Mutating a minibinder against a bacterial cupin domain protein

The target was a bacterial (S)-ureidoglycine aminohydrolase cupin domain-containing protein, or possibly one domain of it. The site combined loops with neighbouring strands.

Target sequence: MDISAITVLGATGRAPYVPPLSDYASASPSWAEAEFGCFDTATDSVRVGYWTGEPGTVRLDPWPYTEICSILTGRVAVADTAGGRIDFGPGDGFVVPKGFVGDWLTLEPATKYFIAVG

Starting minibinder, 94 residues: HFERFANVRNPQVRELFDLARQVIEAFREGGPGDEEEREQTRASARWLWRRVRRVLRANEGDPAARAALLFLLRQLREAVRGDPELLEELERLD

Co-folded model of the target and the binder:
């Protein structure tokens, strides 16, 4: 196995995928995002990609997989249904576990790497 | 022709040119596919339109970037010309 086995993350050379709004319990009217799949295991048990989003909010009820996020640019937040919220900016990493119920907020135009497990 | 703007060095513009080729080609190659694929192509056009307009607003002081981004908007309008409902929707997006 040589260097050609290495996957560089990012949007270059990849088609955007826009998740259907039916994936969310609700979405703000201006919600806009795109994913760029970079690496998947054969069974799709681990999916690694790059993401861009415009300001807006979606509700996931629940998060359908564990998601590891690494924020590259912009600001986002994750909020629960009990008044809790954590904001994240460039250089921050976090994990939203499968089954979490709450909001994803894109607070300003943002990009991230993500890993979806399960 | 996309190559007219190959000299534009703005990273946001160059990223958008790569993405725009894929979205526009999906409309030109579109035929009767399944409804899910058709809706994905329309969703990509909406996303691209919003992104290009945001980057255009952020780069009003860069004439080369501005010209390239206006060119992308014209190309997207042309690609979606056969879908007047989508075109009307795009013109309403912020």
């Amino acid at each position: 196995m040589d260097i050609s086995a290495i996957t560089v993350l990012g949007a270059t050379g990849r088609a955007p995928y826009v998740p259907p709004l039916s994936d969310y319990a609700s979405a703000s009217p201006s919600w806009a995002e795109a994913e760029f799949g970079c690496f998947d295991t054969a069974t799709d048990s681990v999916r690694v990609g790059y993401w861009t989003g415009e300001p807006g909010t979606v509700r996931l009820d629940p998060w359908p997989y564990t998601e590891i996020c690494s924020i590259l640019t912009g600001r986002v937040a994750v909020a629960d249904t009990a008044g809790g919220r954590i904001d994240f900016g460039p250089g921050d990493g976090f994990v939203v576990p499968k089954g979490f119920v709450g909001d994803w907020l894109t607070l300003e135009p943002a990009t991230k790497y993500f890993i979806a497990v399960g | 022709h996309f190559e007219r703007f190959a000299n534009v060095r703005n990273p946001q513009v160059r990223e958008l040119f790569d993405l725009a080729r894929q979205v526009i080609e999906a409309f030109r190659e579109g035929g009767p596919g399944d409804e899910e694929e058709r809706e994905q192509t329309r969703a990509s056009a909406r996303w691209l339109w919003r992104r290009v307009r945001r980057v255009l607003r952020a780069n009003e002081g860069d004439p080369a970037a501005r010209a390239a981004l206006l060119f992308l908007l014209r190309q997207l309008r042309e690609a979606v010309r056969g879908d007047p409902e989508l075109l009307e929707e795009l013109e309403r997006l912020d």

On the target, the site took in loop residues T12 to P20, P29 to W31 and P109, and strand residues A32 to A34, F36, Y50, T52 and E54. All structures and binding effects here were computed, and none was measured. At each step a script mutated the parent, meaning the best design so far. The starting design had no reliably modelled position on the target, so its contacts were unknown.

Step 1 made Q40V in the binder's second helix, where the glutamine had no assignable contacts. The result was a predicted loss. The binder's placement stayed uncertain, leaving no structural explanation.

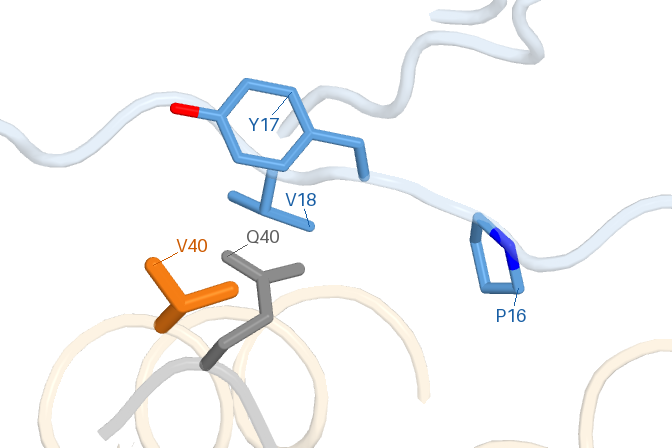
Q40V near target P16, Y17 and V18, with the old side chain gray, the new one orange and target residues blue. Each close-up shows one of several predicted models, with close polar atoms joined by dashes; the text counts only contacts that most of the models share.

Step 2 tried A43W, exchanging a small helix 2 residue with no known partner for a bulky one. This too gave a predicted loss, again without a dependable pose to interpret.

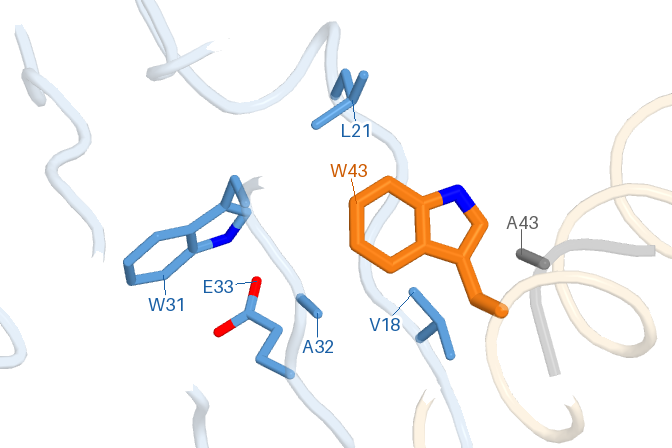
A43W with target V18, L21 and W31 to E33.

Step 3 paired E15M and L19R in helix 1, where contacts were likewise undefined. A loss was predicted. The complex remained unsettled, and the effects of the two mutations could not be separated.

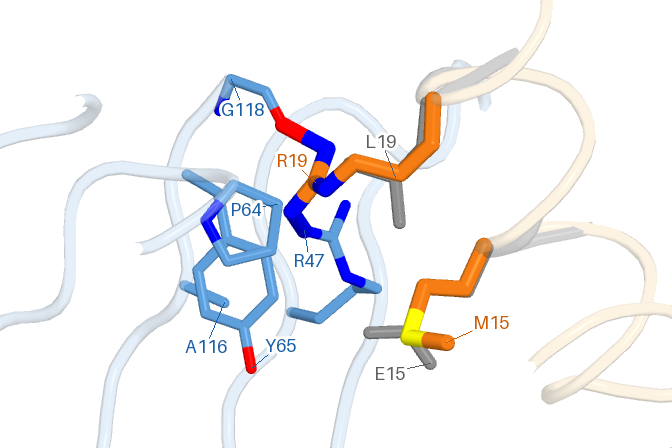
L19R and E15M near target R47, P64 and Y65, with the old binder laid onto the new pose.

Step 4 changed the same glutamate alone, as E15L. It brought another predicted loss and no trustworthy contacts to account for it.

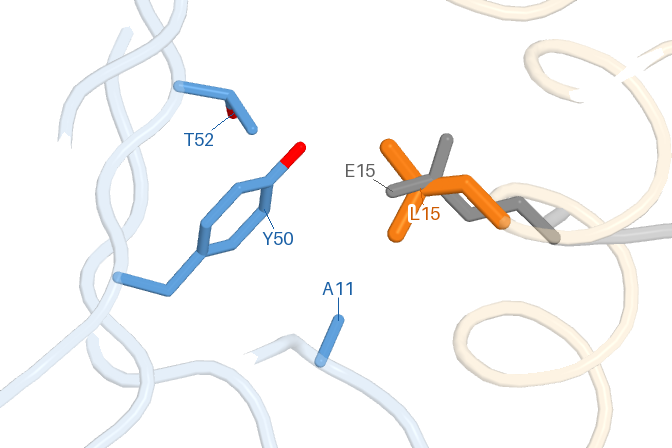
E15L with target A11, Y50 and T52.

Step 5, R50Q, removed a helix 2 charge that had no established partner. Predicted binding was essentially unchanged and the pose still doubtful, so the starting design remained the parent.

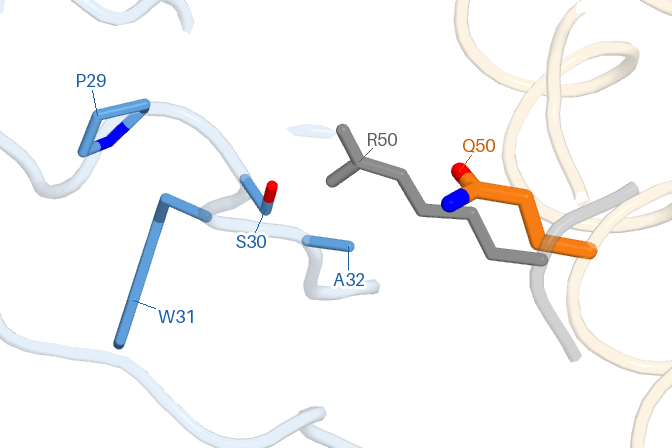
R50Q beside target P29 to A32.

Step 6 introduced A26Q in helix 1, at an alanine whose contacts were also unknown. A large predicted gain followed, and this design became the parent. The binder now had a credible pose, with its Q26 resting against target A15. The longer side chain may have helped it reach the loop, though so modest a contact hardly explained the size of the gain.

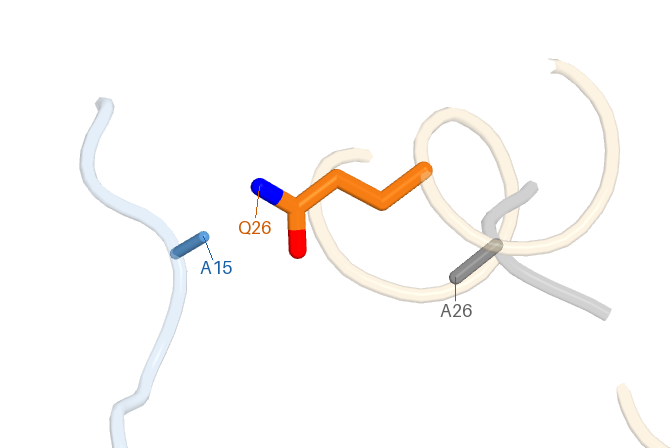
A26Q beside target A15.

Step 7 combined D18E, Q22I and R38Q. In helix 1, binder D18 had hydrogen-bonded to the backbone of target G13, and binder Q22 had lain along target G13 to A15. Binder R38, in helix 2, had no lasting contact. The set produced a predicted gain and was carried forward. Binder E18 only grazed target T12 and G13, the isoleucine covered the same stretch as the old glutamine, and binder Q38 stayed clear. A nonpolar side chain may have suited the surface around target A15, but no mutation was tested alone.

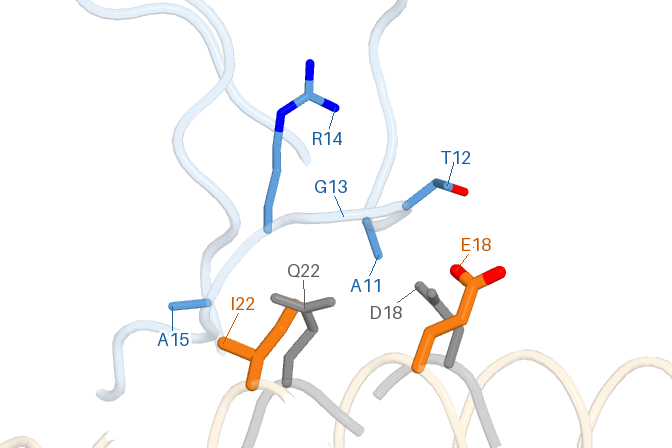
Q22I and D18E along target A11 to A15.

Step 8 made E18R, Q26L and Q40K. Binder E18 and Q26 had brushed the target loop, while binder Q40 had hydrogen-bonded to the backbone of target P16 and V18 and leaned on target Y17. The predicted loss was large, and the pose became unreliable. An amide can both donate and accept hydrogen bonds, whereas lysine only donates, so position 40 was a plausible cause, although the other mutations could have contributed.

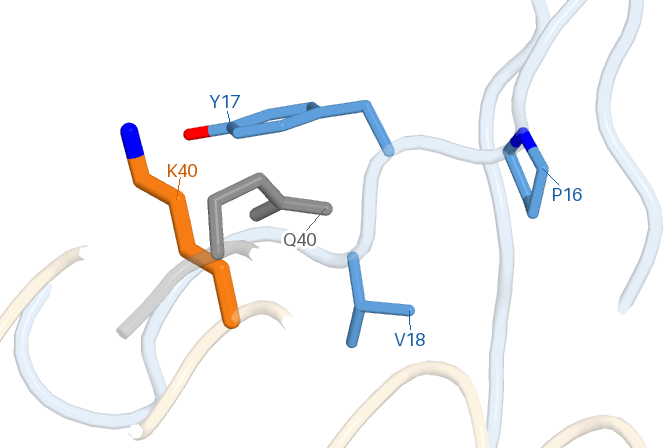
Q40K with target P16, Y17 and V18.

Step 9 tried L19V, Q26K and A43S. The old residues had, respectively, packed against target F36, skimmed target A15 and sat on target V18. The outcome was a predicted loss. Binder V19 touched target A11, P16 and F36, binder S43 still met target V18, and the lysine found no stable partner. Contacts shifted elsewhere too: binder S44 lost its hydrogen bond to the target P16 backbone, and binder W47 left target V18 and bonded to target T52. These mixed changes pointed to no single cause.

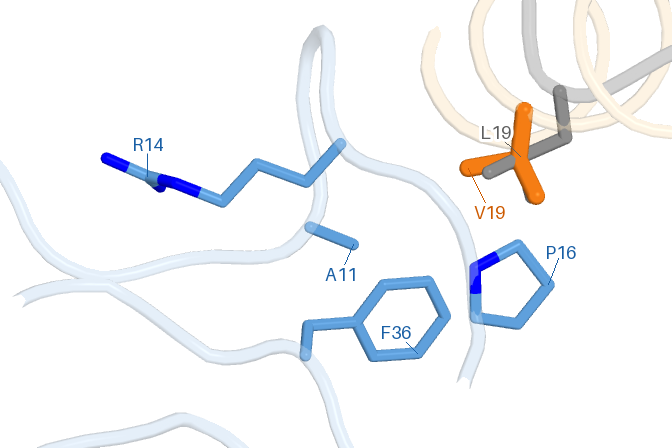
L19V among target A11, R14, P16 and F36.

Step 10 brought E39R and Q40N into helix 2. Binder E39 had made no steady contact, while binder Q40 had bonded to the backbone of target P16 and V18. The pair gave a predicted gain and entered the parent. The shorter asparagine preserved those bonds and the packing on target Y17, and the arginine added a hydrogen bond to the target V18 backbone while lying against target P20. A fuller hold on the exposed loop backbone was the likely reason, with each mutation's share unresolved.

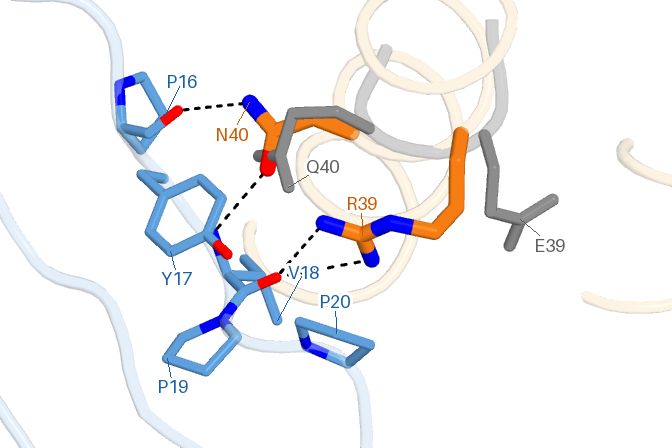
Q40N and E39R along target P16 to P20.

Step 11 made E36P, R51Y and R54L in helix 2. Binder E36 had lightly touched target Y17, and both arginines had formed salt bridges with target E54. A large loss was predicted. The proline and tyrosine held no contacts, and the leucine scarcely reached target E54. Losing the charge pairing probably mattered, and proline may also have disturbed the helix.

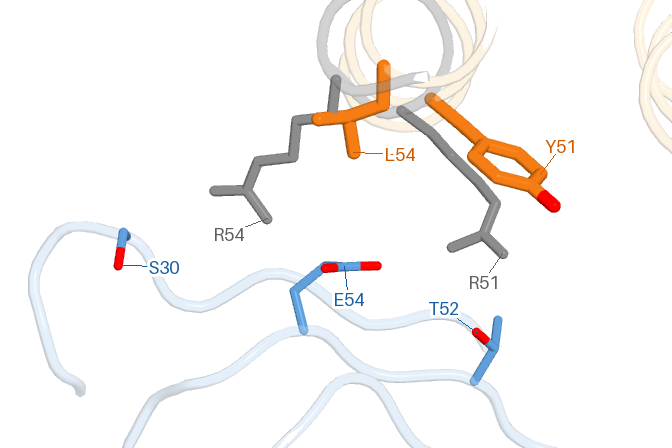
R54L and R51Y with target S30, T52 and E54.

Step 12 tested N40H alone, replacing the amide that bonded to the backbone of target P16 and V18. It caused a large predicted loss and left the binder without a convincing placement. Histidine can form hydrogen bonds, but its bulkier ring probably could not reproduce the amide's geometry.

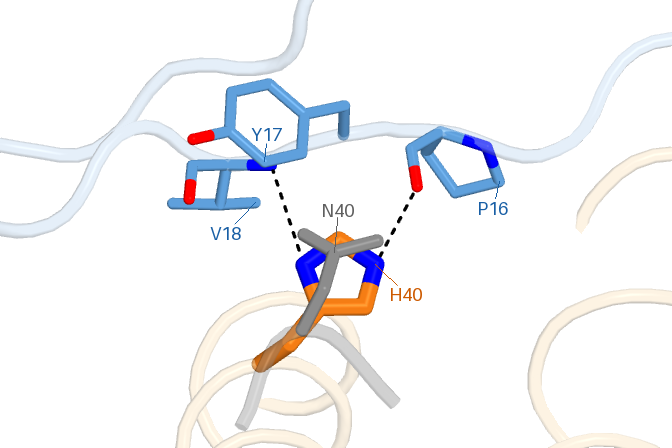
N40H beside target P16, Y17 and V18.

Step 13 was R39K, at the arginine that bonded to the target V18 backbone and lay against target P20. The predicted loss was again large. Lysine kept the charge but made no persistent contact, suggesting that the position depended on arginine's reach and its flat, hydrogen-bonding guanidinium group.

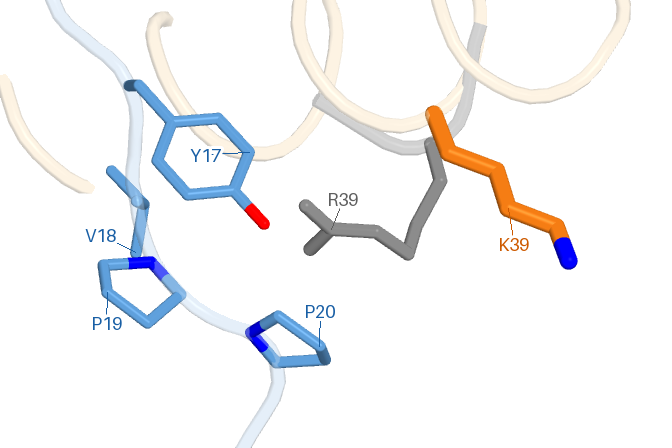
R39K with target Y17 to P20.

Step 14, N40G, removed the side chain that engaged target P16, Y17 and V18. This resulted in a large predicted loss, with no well-defined pose. Glycine offered no amide for the target backbone and may also have loosened the helix.

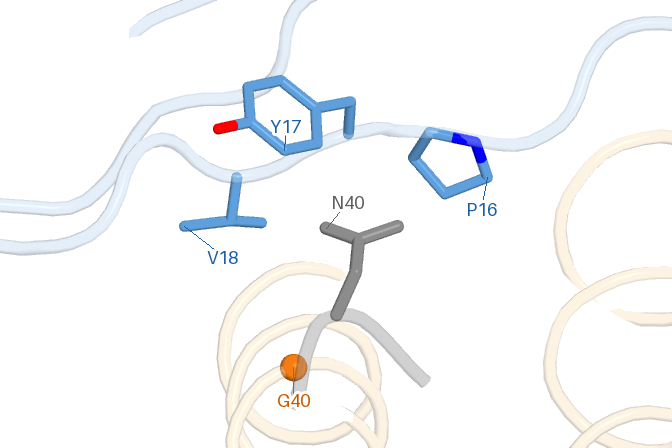
N40G near target P16, Y17 and V18.

Step 15 made R50I, at an arginine in only glancing contact with target P29 to W31. A gain was predicted, and the mutation was kept. Isoleucine packed against target A32 and E54. Binder R46 gained hydrogen bonds to the backbone of target P29 and W31, and binder W47 gained target A32 while leaving target V18. Binder S44 lost its bond to target P16, and binder R51 its salt bridge to target E54. A compact nonpolar residue may have seated the helix better on the strands. Glutamine here had made no difference in step 5, albeit in a parent with no settled pose.

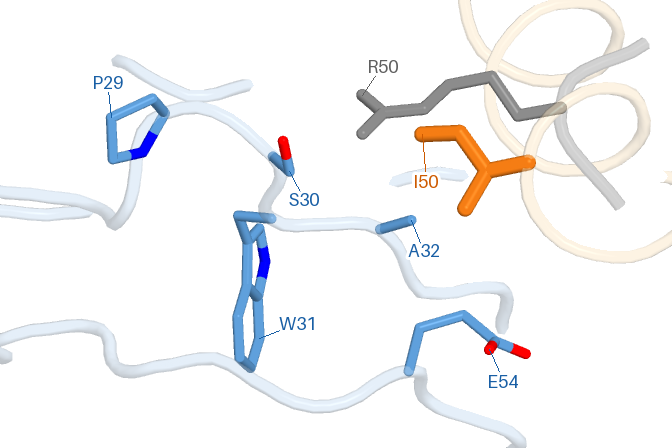
R50I with target P29 to A32 and E54.

Step 16 paired A43V with R46E. The alanine had sat on target V18, and the arginine had bonded to the backbone of target P29 and W31. Together they gave a large predicted loss. Valine still touched target V18, but the glutamate was disengaged, and binder W47 and I50 both came off target A32. Glutamate cannot donate hydrogen bonds to backbone carbonyls, which probably hurt, though valine's extra bulk could also have displaced the helix.

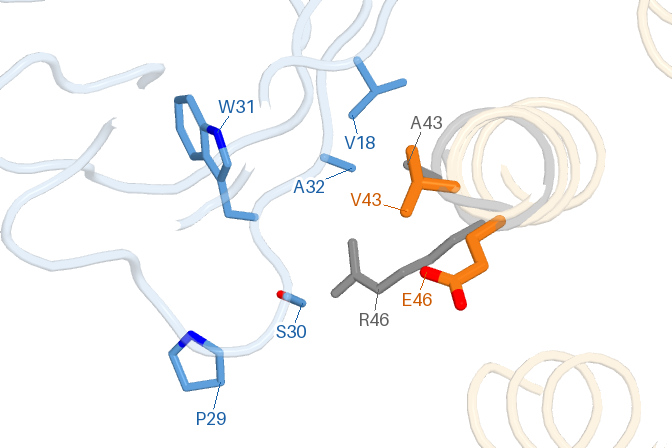
R46E and A43V with target V18 and P29 to A32.

Step 17 combined E18K and N40M. In this parent, binder E18 packed against target T12 and bonded to the target G13 backbone, while binder N40 held the backbone of target P16 and V18. The prediction was a large loss. Lysine made no lasting contact, and methionine touched target Y17 and V18 without hydrogen bonds. Packing apparently could not replace the polar contacts, though the two positions were confounded.

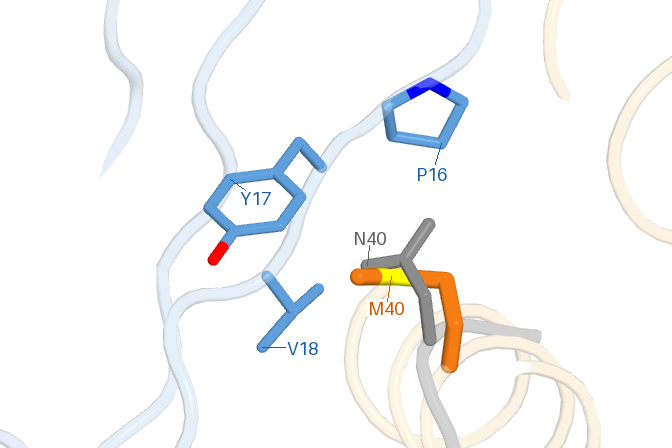
N40M against target P16, Y17 and V18.

Step 18 made S44D and R51Q. Binder S44 had rested on target P16, and binder R51 had hydrogen-bonded to target T52 and packed against target E54. A large predicted loss followed, and the binder could no longer be placed with confidence. A carboxylate pressed against proline may have been costly, as may the shorter, uncharged side chain at position 51.

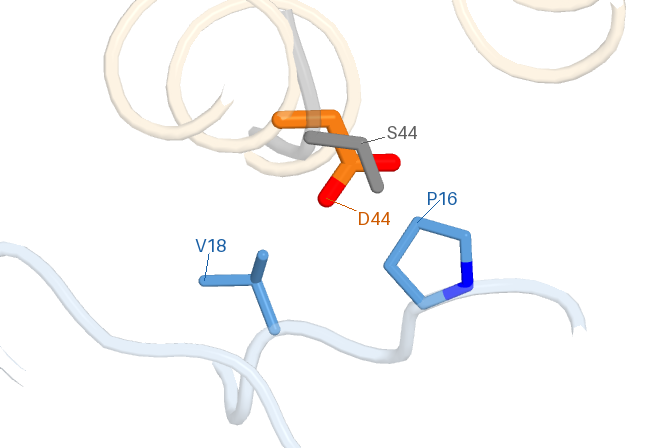
S44D beside target P16 and V18.

The best design came from step 15 and carried D18E, Q22I, A26Q, R38Q, E39R, Q40N and R50I. It showed a large predicted gain over the start and a confidently modelled interface.

Final sequence: HFERFANVRNPQVRELFELARIVIEQFREGGPGDEEEQRNTRASARWLWIRVRRVLRANEGDPAARAALLFLLRQLREAVRGDPELLEELERLD

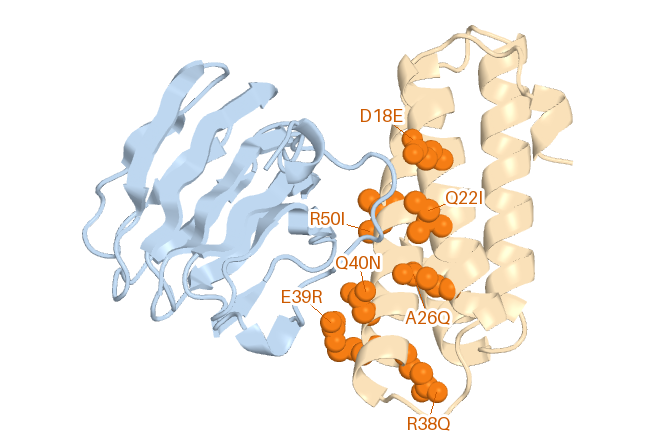
The final complex, with the target pale blue, the binder pale orange and side chains that differ from the start as orange spheres.

The predictions favored a binder that hydrogen-bonded to the target's loop backbones. That meant an amide at binder position 40 for target P16 and V18, arginine at 39 for target V18, and probably arginine at 46 for target P29 and W31 and an acidic residue at 18 for target G13. Nonpolar packing accompanied these bonds: binder L19, I22, V23 and A43 met target F36, A15, P16 and V18 respectively, binder W47 spanned target P16 and the strands, and binder I50 covered target A32. Binder R51 and R54 supplied long, positive side chains near target E54. Glutamine at binder position 26 was also favored, although it lay outside the final interface.

The clearest things to avoid in the binder were histidine or glycine at 40, where every non-amide tried came with a predicted loss, and lysine at 39. On the weaker evidence of combined mutations, the predictions also disfavored acidic residues at 44 or 46, positive residues at 18, and removal of the arginines facing target E54.